# Mutating a minibinder against an actinomycete glycosyltransferase

Target, a glycosyltransferase from Actinomycetes (possibly a single domain): AGGGSDGVNLLRTAAATRVPDGYRHVVVTGPQLDAALFHQVAQTAGPRTIVRRSWPGMSHHIQQAAAVISMGGYNTVSEILASGTPALLVPRETPRLEQLIRATALKNAGAIDLLRVTDLSTAALEDWLTERLSDQDAGTRSQLAGRRRLRLNGLETVPLLAAELLGNRDDVLDTRLTHLTSHTASLTMMEIPA

Starting minibinder: MSLYQELIAILEKAAAKGYTEDELVKESQEFIEAYKKDFTLEDLLNLQDTFRTVFGDLDSERYKELMKLVKEMIEEKEKNQ

Backbone model:
């Protein structure tokens, strides 16, 4: 599978990450993760962590989540950018650089936060979550402003992402599930790209 | 669309197709030389940050030349402000 050791390392680190009281998190591994690796990730998970291979309706789960951590594959990024949900990208840096290039450009546009794989740790994820889940989180508003600027600069600013944002305008939230999720919101970890 | 964004789109596609770091640096160098007079200071600062992040400490004479070019272009823009 394409995620290699970087993808598995992110999944294990996320599963071991403690989330603040009142939150749970969901770690989504993707359907093709080797069974031994899946069980290893599930074994590191705390009692408030759910590890699954897939989660149908991912764009709605992203919109409901209090925060999202992802490697930054094309589809996941477009769903994040269409949402109001603060995001941390931990892009793959080997063997190809496209995820790192994409994530860096989005960070420079102010649309997301970036963490390098060399800085990945449970402490780094816990610190980020603490900041983004605080009641007075200016970082979330800054990301939303950055996403708005990408949309206002036209489709060619980030061509693939702009096209996806236009296609996602019709997402309808389940208000009852959304309301309950918002009070005990889950952290969503995106599928690791092949 | 800014020249920064245009170059990033080119590099993202090339990286997805498996271009090496040296090939990405070469593409960057050629693009910057072709549009040298049209880059804004903001474009150049974003490029400097992105190249440092993506290429890091790449041990390549071409990369060193690229970073020197960007630095000199930044200095020229700042001098004219």

All structures here are computer models, and all binding effects are predicted from them rather than measured.

## Design 1

The binder's Glu12, in helix 1, hydrogen-bonds to target Tyr74 and forms a salt bridge with target Arg102. Where does Glu12Asp land relative to the starting design?

Result: Below it in predicted binding. No reliable pose emerges. Aspartate keeps the charge but is one carbon shorter, so it may not reach the same partners.

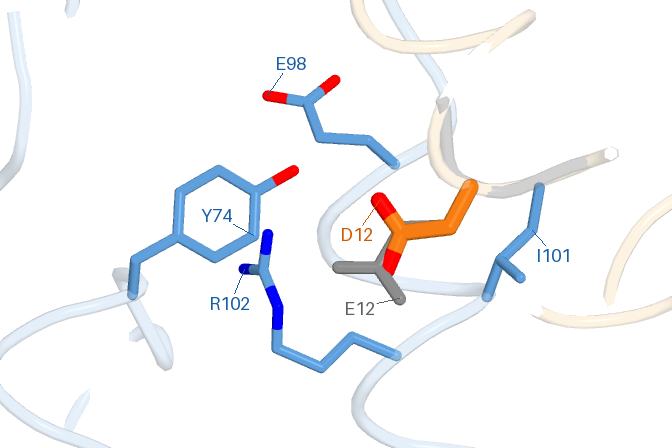
Glu12Asp laid onto the earlier pose near target Tyr74 and Arg102, with the old side chain gray, the new one orange and target residues blue. These views use one predicted model apiece and draw its polar contacts as dashes; the discussion ignores those that don't recur across predictions.

## Design 2

The binder's Leu24, in helix 2, grazes target Leu97 and Ile101. Is binding likely to get worse or better with Leu24Ile?

Result: Worse, the model suggests. Ile24 grazes only Leu97, although binder Ala16 gains a backbone hydrogen bond to target Arg96. Branching nearer the backbone may fit this hydrophobic spot less well.

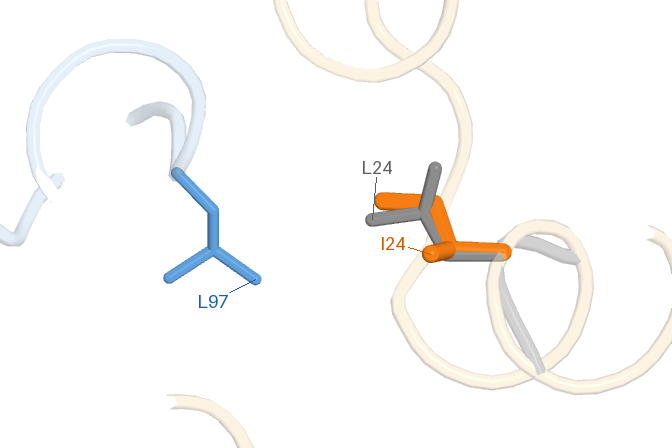
Leu24Ile beside target Leu97, with the old binder laid onto the new pose.

## Design 3

In binder helix 1, Gln5 hydrogen-bonds to target Thr157, Ile8 brushes target Ile101 and Ala105, Leu11 brushes Ile101, and Ala16 rests on target Glu98. Which way does binding move with Gln5Thr, Ile8Val, Leu11His and Ala16Leu?

Result: Sharply downward, by prediction. The model cannot place the binder with confidence. A smaller residue at 8 and a more polar one at 11 may weaken the helix's hydrophobic face, but no mutation is isolated.

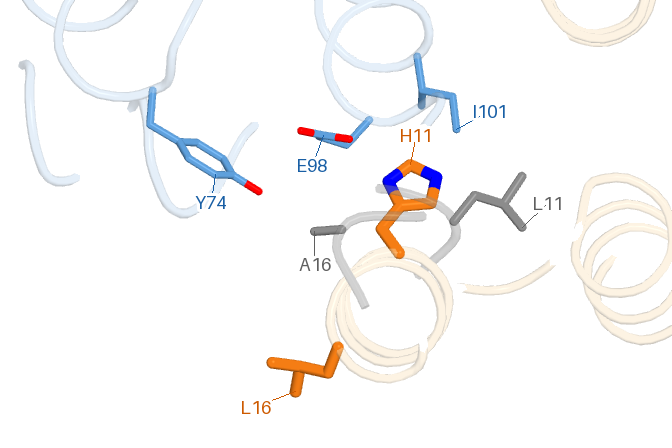
Ala16Leu and Leu11His laid onto the earlier pose near target Tyr74, Glu98 and Ile101.

## Design 4

The binder's Met1 rests on target Thr157, Leu11 skims target Ile101, Glu12 engages target Tyr74 and Arg102, and Asn46, in helix 3, skims target Asn108. Are Met1Tyr, Leu11Glu, Glu12Asp and Asn46Arg together expected to increase affinity?

Result: No; a decrease is expected. The binder docks differently, with Glu11 forming a salt bridge to target Arg52 and Asp12 hydrogen-bonding to the backbone of target Arg53. Tyr1 has no lasting contact, and Arg46 only brushes the target. Burying a charge at 11 may disfavor the original pose, though Glu12Asp also scores poorly alone.

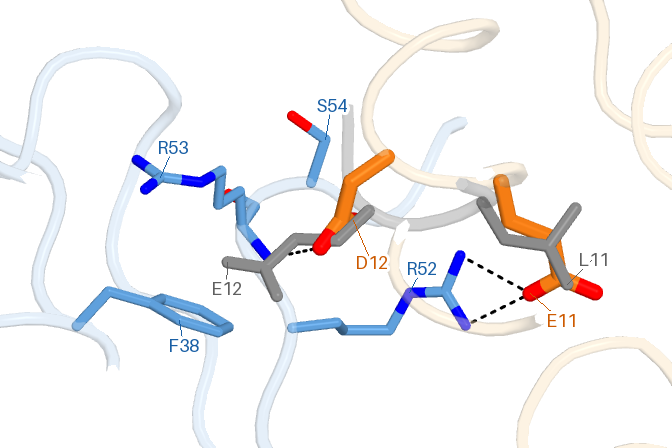
Glu12Asp and Leu11Glu near target Arg52 and Arg53, with the old binder laid onto the new pose.

## Design 5

The binder's Gln5 hydrogen-bonds to target Thr157, and Ala15 sits against target Leu97 and Glu98. Is binding lower or higher after Gln5Pro and Ala15Lys?

Result: Predicted to be much lower, with no dependable pose. Proline could disrupt helix 1, and lysine could crowd the space that alanine fills.

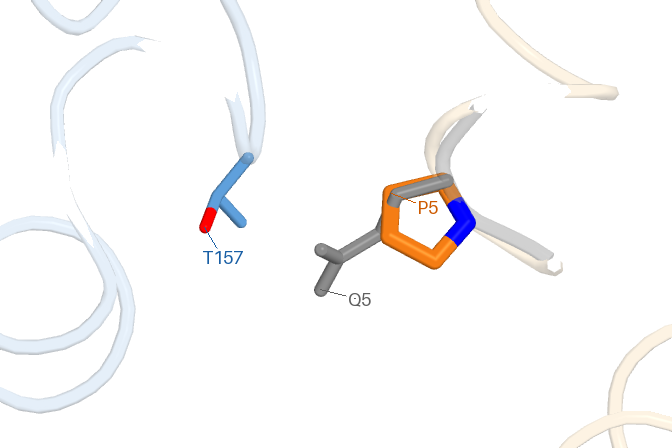
Gln5Pro laid onto the earlier pose near target Thr157.

## Design 6

The binder's Gln5 contacts target Thr157, Glu12 target Tyr74 and Arg102, and Ala16 target Glu98, while Thr53, in helix 3, touches target Thr104 and Arg116. Where does the variant with Gln5Ile, Glu12Met, Ala16Arg and Thr53Ile land relative to the starting design?

Result: Above it in predicted binding, so all four mutations are carried forward. Ile5 lies against target Pro159, and Met12 against target Ile101, Arg102 and Glu164. Arg16 forms salt bridges with target Glu98 and Glu164 and a backbone hydrogen bond to target Arg96, despite sitting near the like charge of Arg102. Ile53 adds target Leu100 and Leu114 to threonine's contacts. Broader nonpolar packing and new charge pairs probably help, but their shares cannot be separated.

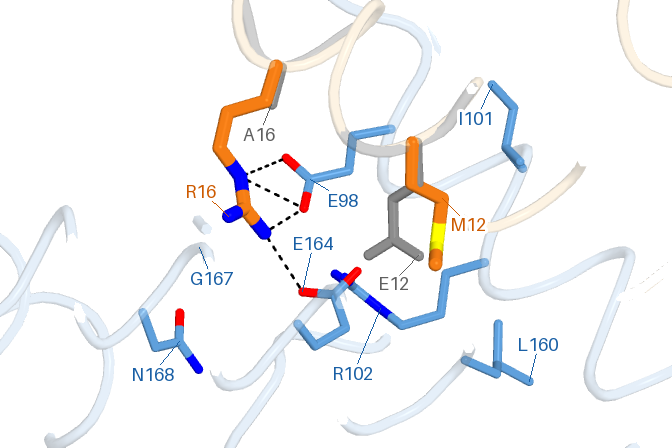
Glu12Met and Ala16Arg near target Glu98, Ile101, Arg102 and Glu164, with the old binder laid onto the new pose.

## Design 7

The binder's Leu11 lightly touches target Ile101, and Leu24 lightly touches target Leu97 and Ile101. Starting from Design 6, does binding get worse or better with Leu11Ile and Leu24Ile?

Result: Far worse, according to the prediction. Ile11 settles against Ile101, but Ile24 has no lasting target contact, and binder Arg16 loses its salt bridge with target Glu164. The changed side-chain shapes may shift how helices 1 and 2 fit together.

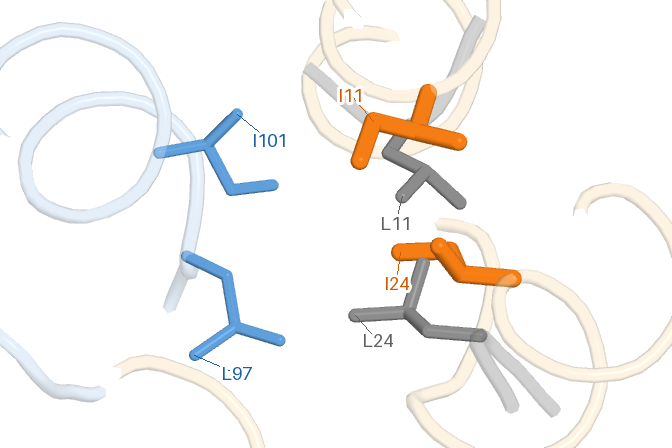
Leu11Ile and Leu24Ile near target Leu97 and Ile101.

## Design 8

The binder's Leu24 borders target Leu97 and Ile101, while Asp49, in helix 3, forms a salt bridge with target Lys107 and a hydrogen bond with target Asn108. In which direction do Leu24Gln and Asp49Leu move binding?

Result: Steeply downward in the model, which finds no convincing pose. Both mutations plausibly mismatch their surroundings: one puts a polar group by hydrophobic residues, the other a hydrocarbon by polar ones.

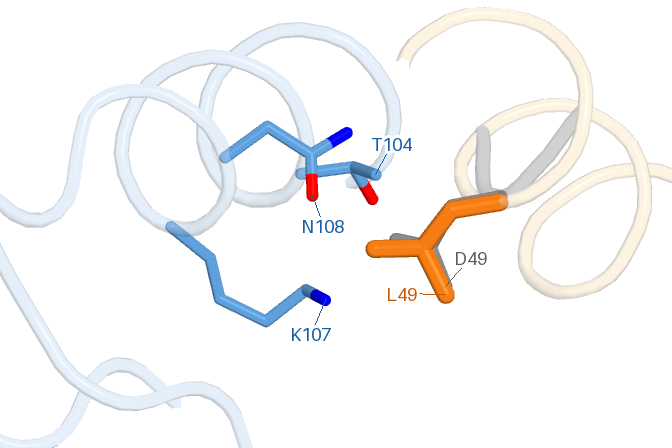
Asp49Leu laid onto the earlier pose near target Thr104, Lys107 and Asn108.

## Design 9

The binder's Asp22, in helix 2, makes no consistent contact with the target. Is Asp22Glu expected to increase affinity?

Result: No; essentially no change is expected, and Design 6 stays the best design so far. Glu22 also stays clear of the target, which probably explains why its extra length matters little.

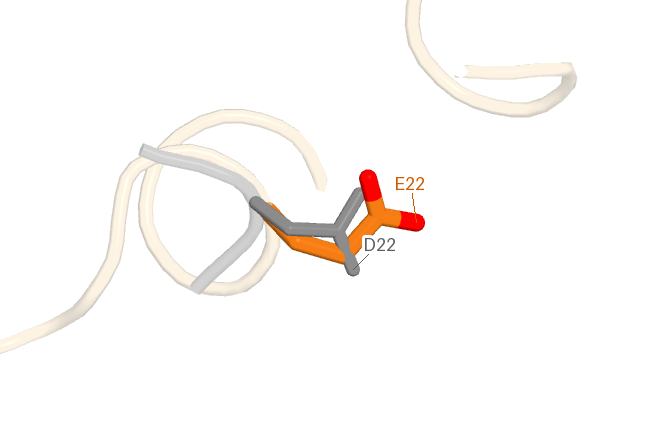
Asp22Glu, with no target residue close enough to be drawn.

## Design 10

The binder's Ile5 rests on target Pro159, Ala15 rests on target Glu98, Arg16 pairs with target Glu98 and Glu164, and Leu24 grazes target Leu97 and Ile101. Is binding lower or higher after Ile5Val, Ala15Ser, Arg16Tyr and Leu24Ala?

Result: Much lower, by prediction. Val5 shifts to target Glu156, and Ser15 hydrogen-bonds to Glu98 and the nearby backbone. Tyr16 merely brushes target Asn168, Ala24 falls out of contact, and binder Glu21 and Val54 both lose Leu97. The new hydrogen bonds apparently cannot replace the lost salt bridges and hydrophobic packing.

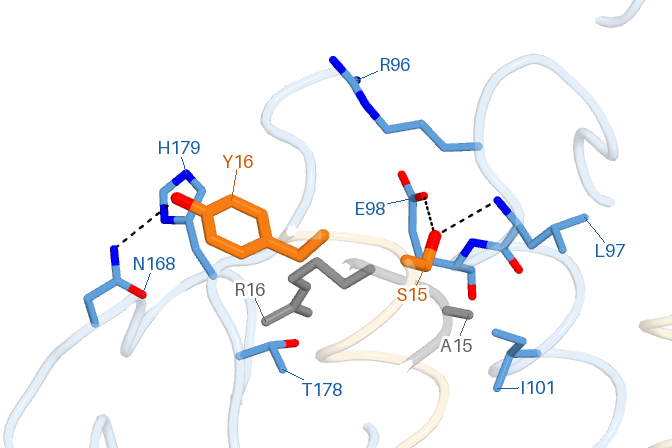
Arg16Tyr and Ala15Ser near target Leu97, Glu98 and Asn168.

## Design 11

The binder's Ile53 lies against target Leu100, Thr104, Leu114 and Arg116, and makes a backbone hydrogen bond to Arg116. Where does Ile53Met land relative to the best design so far?

Result: On par in predicted binding, so Ile53 is kept. Met53 retains Thr104 and Arg116, including the hydrogen bond, but loses both leucines. Binder Asp49 also loses its bonds to target Lys107 and Asn108. The lost contacts therefore seem individually dispensable here.

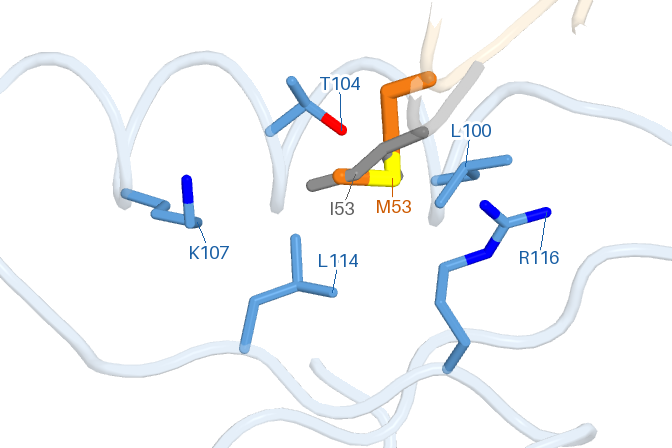
Ile53Met among target Leu100, Thr104, Leu114 and Arg116.

## Design 12

In binder helix 2, Glu21 leans on target Leu97, and Leu24 skims target Leu97 and Ile101. Is binding likely to get worse or better with Glu21Leu and Leu24Ile?

Result: Much worse, the model suggests, and no trustworthy pose is found. Leucine looks a natural partner for Leu97, but its effect cannot be separated from that of Leu24Ile, which is unfavorable alone in Design 2.

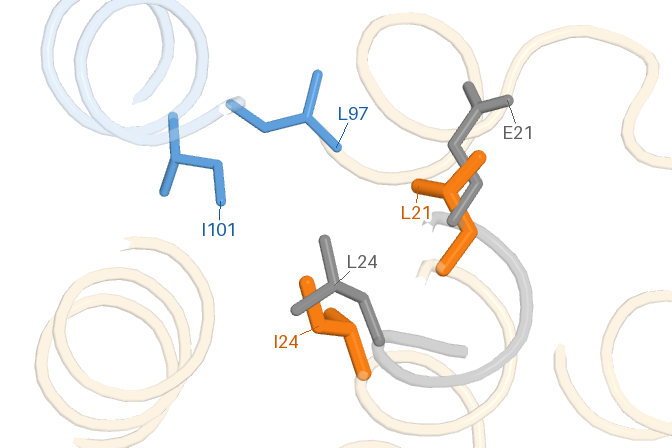
Glu21Leu and Leu24Ile near target Leu97 and Ile101.

## Design 13

At the binder's N-terminus, Met1 lies against target Leu155, Glu156 and Pro159. Nearby Tyr4 touches target Ala105 and hydrogen-bonds to target Asn108. Which way does binding move with Met1Gln and Tyr4Phe?

Result: Strongly downward, by prediction. Gln1 only grazes target Asn153, and Phe4 only grazes Asn108. Binder Asp49 loses its polar bonds and Ile53 loses target Leu100, although Val54 gains target Thr104. Removing both methionine's packing and tyrosine's hydroxyl may loosen this end of the interface.

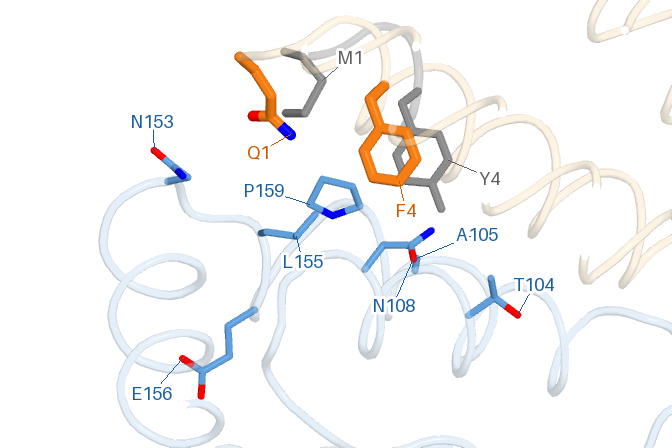
Met1Gln and Tyr4Phe near target Asn108, Leu155, Glu156 and Pro159.

## Design 14

The binder's Met12 nestles against target Ile101, Arg102 and Glu164. Is Met12Arg expected to increase affinity?

Result: No; a large decrease is expected, and the pose becomes uncertain. Arginine might pair with Glu164, but it would also bring a positive charge beside Arg102 and hydrophobic Ile101, which probably costs more.

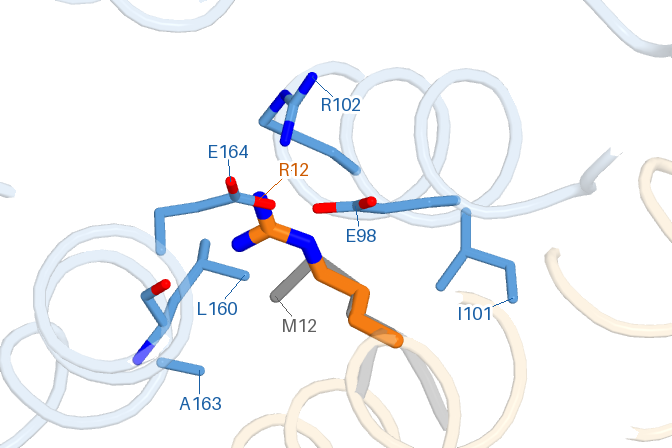
Met12Arg laid onto the earlier pose near target Ile101, Arg102 and Glu164.

## Design 15

The binder's Ala9, in helix 1, just reaches target Pro159 and Ala163, and Asn46 makes a backbone hydrogen bond to target Asn108. Is binding lower or higher after Ala9Leu and Asn46Arg?

Result: Predicted to be higher, and both mutations are carried forward. Leu9 packs against Pro159, while Arg46 lies along Asn108 and hydrogen-bonds to it. Binder Asp57 gains a salt bridge with target Arg116, and Ile53 and Val54 gain packing. Losses include binder Tyr4's hydrogen bond to Asn108 and Arg16's salt bridge with target Glu164. The larger side chains may fill out the interface, though neither is tested alone.

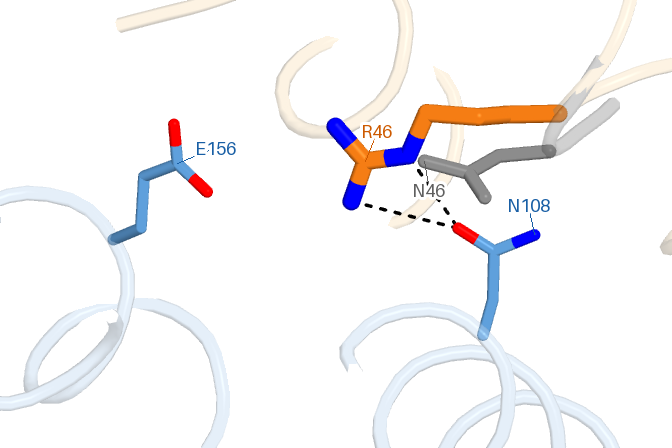
Asn46Arg near target Asn108 and Glu156.

## Design 16

The binder's Glu21 rests against target Leu97. Where does Glu21Gln land relative to Design 15, the best design so far?

Result: Above it in predicted binding, so Gln21 is carried forward. It keeps the Leu97 contact, and binder Asp49 gains a hydrogen bond to target Asn108. A neutral amide may suit a hydrophobic neighbor better than a carboxylate, though the local contacts do not establish why.

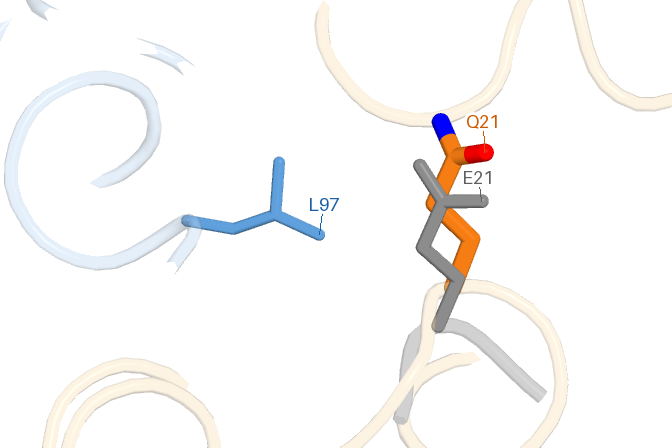
Glu21Gln beside target Leu97.

## Design 17

The binder's Met12 now touches target Glu98, Ile101 and Arg102. Does binding get worse or better with Met12Glu, which restores the starting residue?

Result: Far worse, according to the prediction. Glu12 regains the Arg102 salt bridge but loses Ile101. Binder Arg16 loses its bonds to target Arg96 and Glu98, and Asp49 its bond to target Asn108. Since arginine also fares badly here, the position seems to favor uncharged packing over either charge.

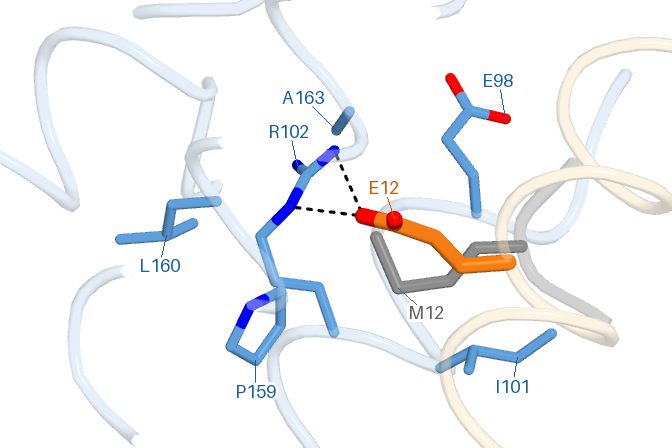
Met12Glu near target Glu98, Ile101 and Arg102.

## What the predictions favor

The best overall is Design 16, which carries Gln5Ile, Ala9Leu, Glu12Met, Ala16Arg, Glu21Gln, Asn46Arg and Thr53Ile. It has a confidently modelled interface and is predicted to bind far better than the starting design.

Its sequence: MSLYIELILILMKAARKGYTQDELVKESQEFIEAYKKDFTLEDLLRLQDTFRIVFGDLDSERYKELMKLVKEMIEEKEKNQ

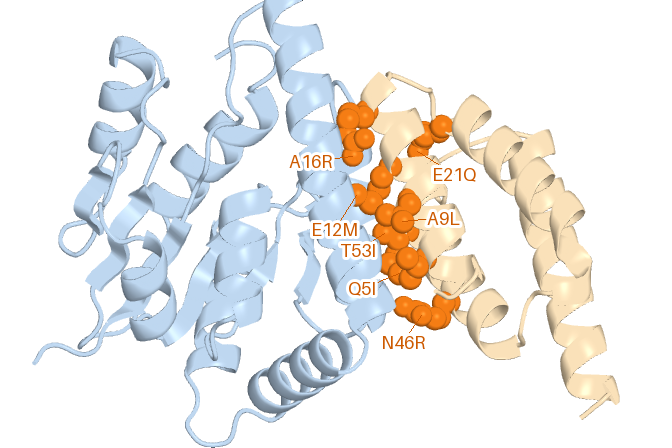
The final complex, with the target pale blue, the binder pale orange and side chains that differ from the start as orange spheres.

The predictions favor nonpolar cover for the target helix running from Leu97 to Ala105, supplied by binder Ile8, Met12, Ala15, Leu24, Ile53 and Val54. Single mutations support methionine at 12, leucine over isoleucine at 24 and glutamine over glutamate at 21, while 53 accepts isoleucine or methionine. With evidence only from combined mutations, they also favor hydrophobic residues at binder positions 1, 5 and 9, along target Glu156, Pro159 and Leu160.

Polar partners surround this core in the favored model. Binder Arg16 pairs with target Glu98, Arg46 with target Glu156, and Asp57 with target Arg116, while binder Tyr4, Arg46 and Asp49 gather around target Asn108.

The clearest things to avoid are a charge at binder position 12, even one that makes a salt bridge, and replacing Leu24, however light its contact looks. Changing Leu11, putting proline in helix 1 or a long side chain at 15, and losing Arg16 also accompany weaker predicted binding, although only in combination with other mutations.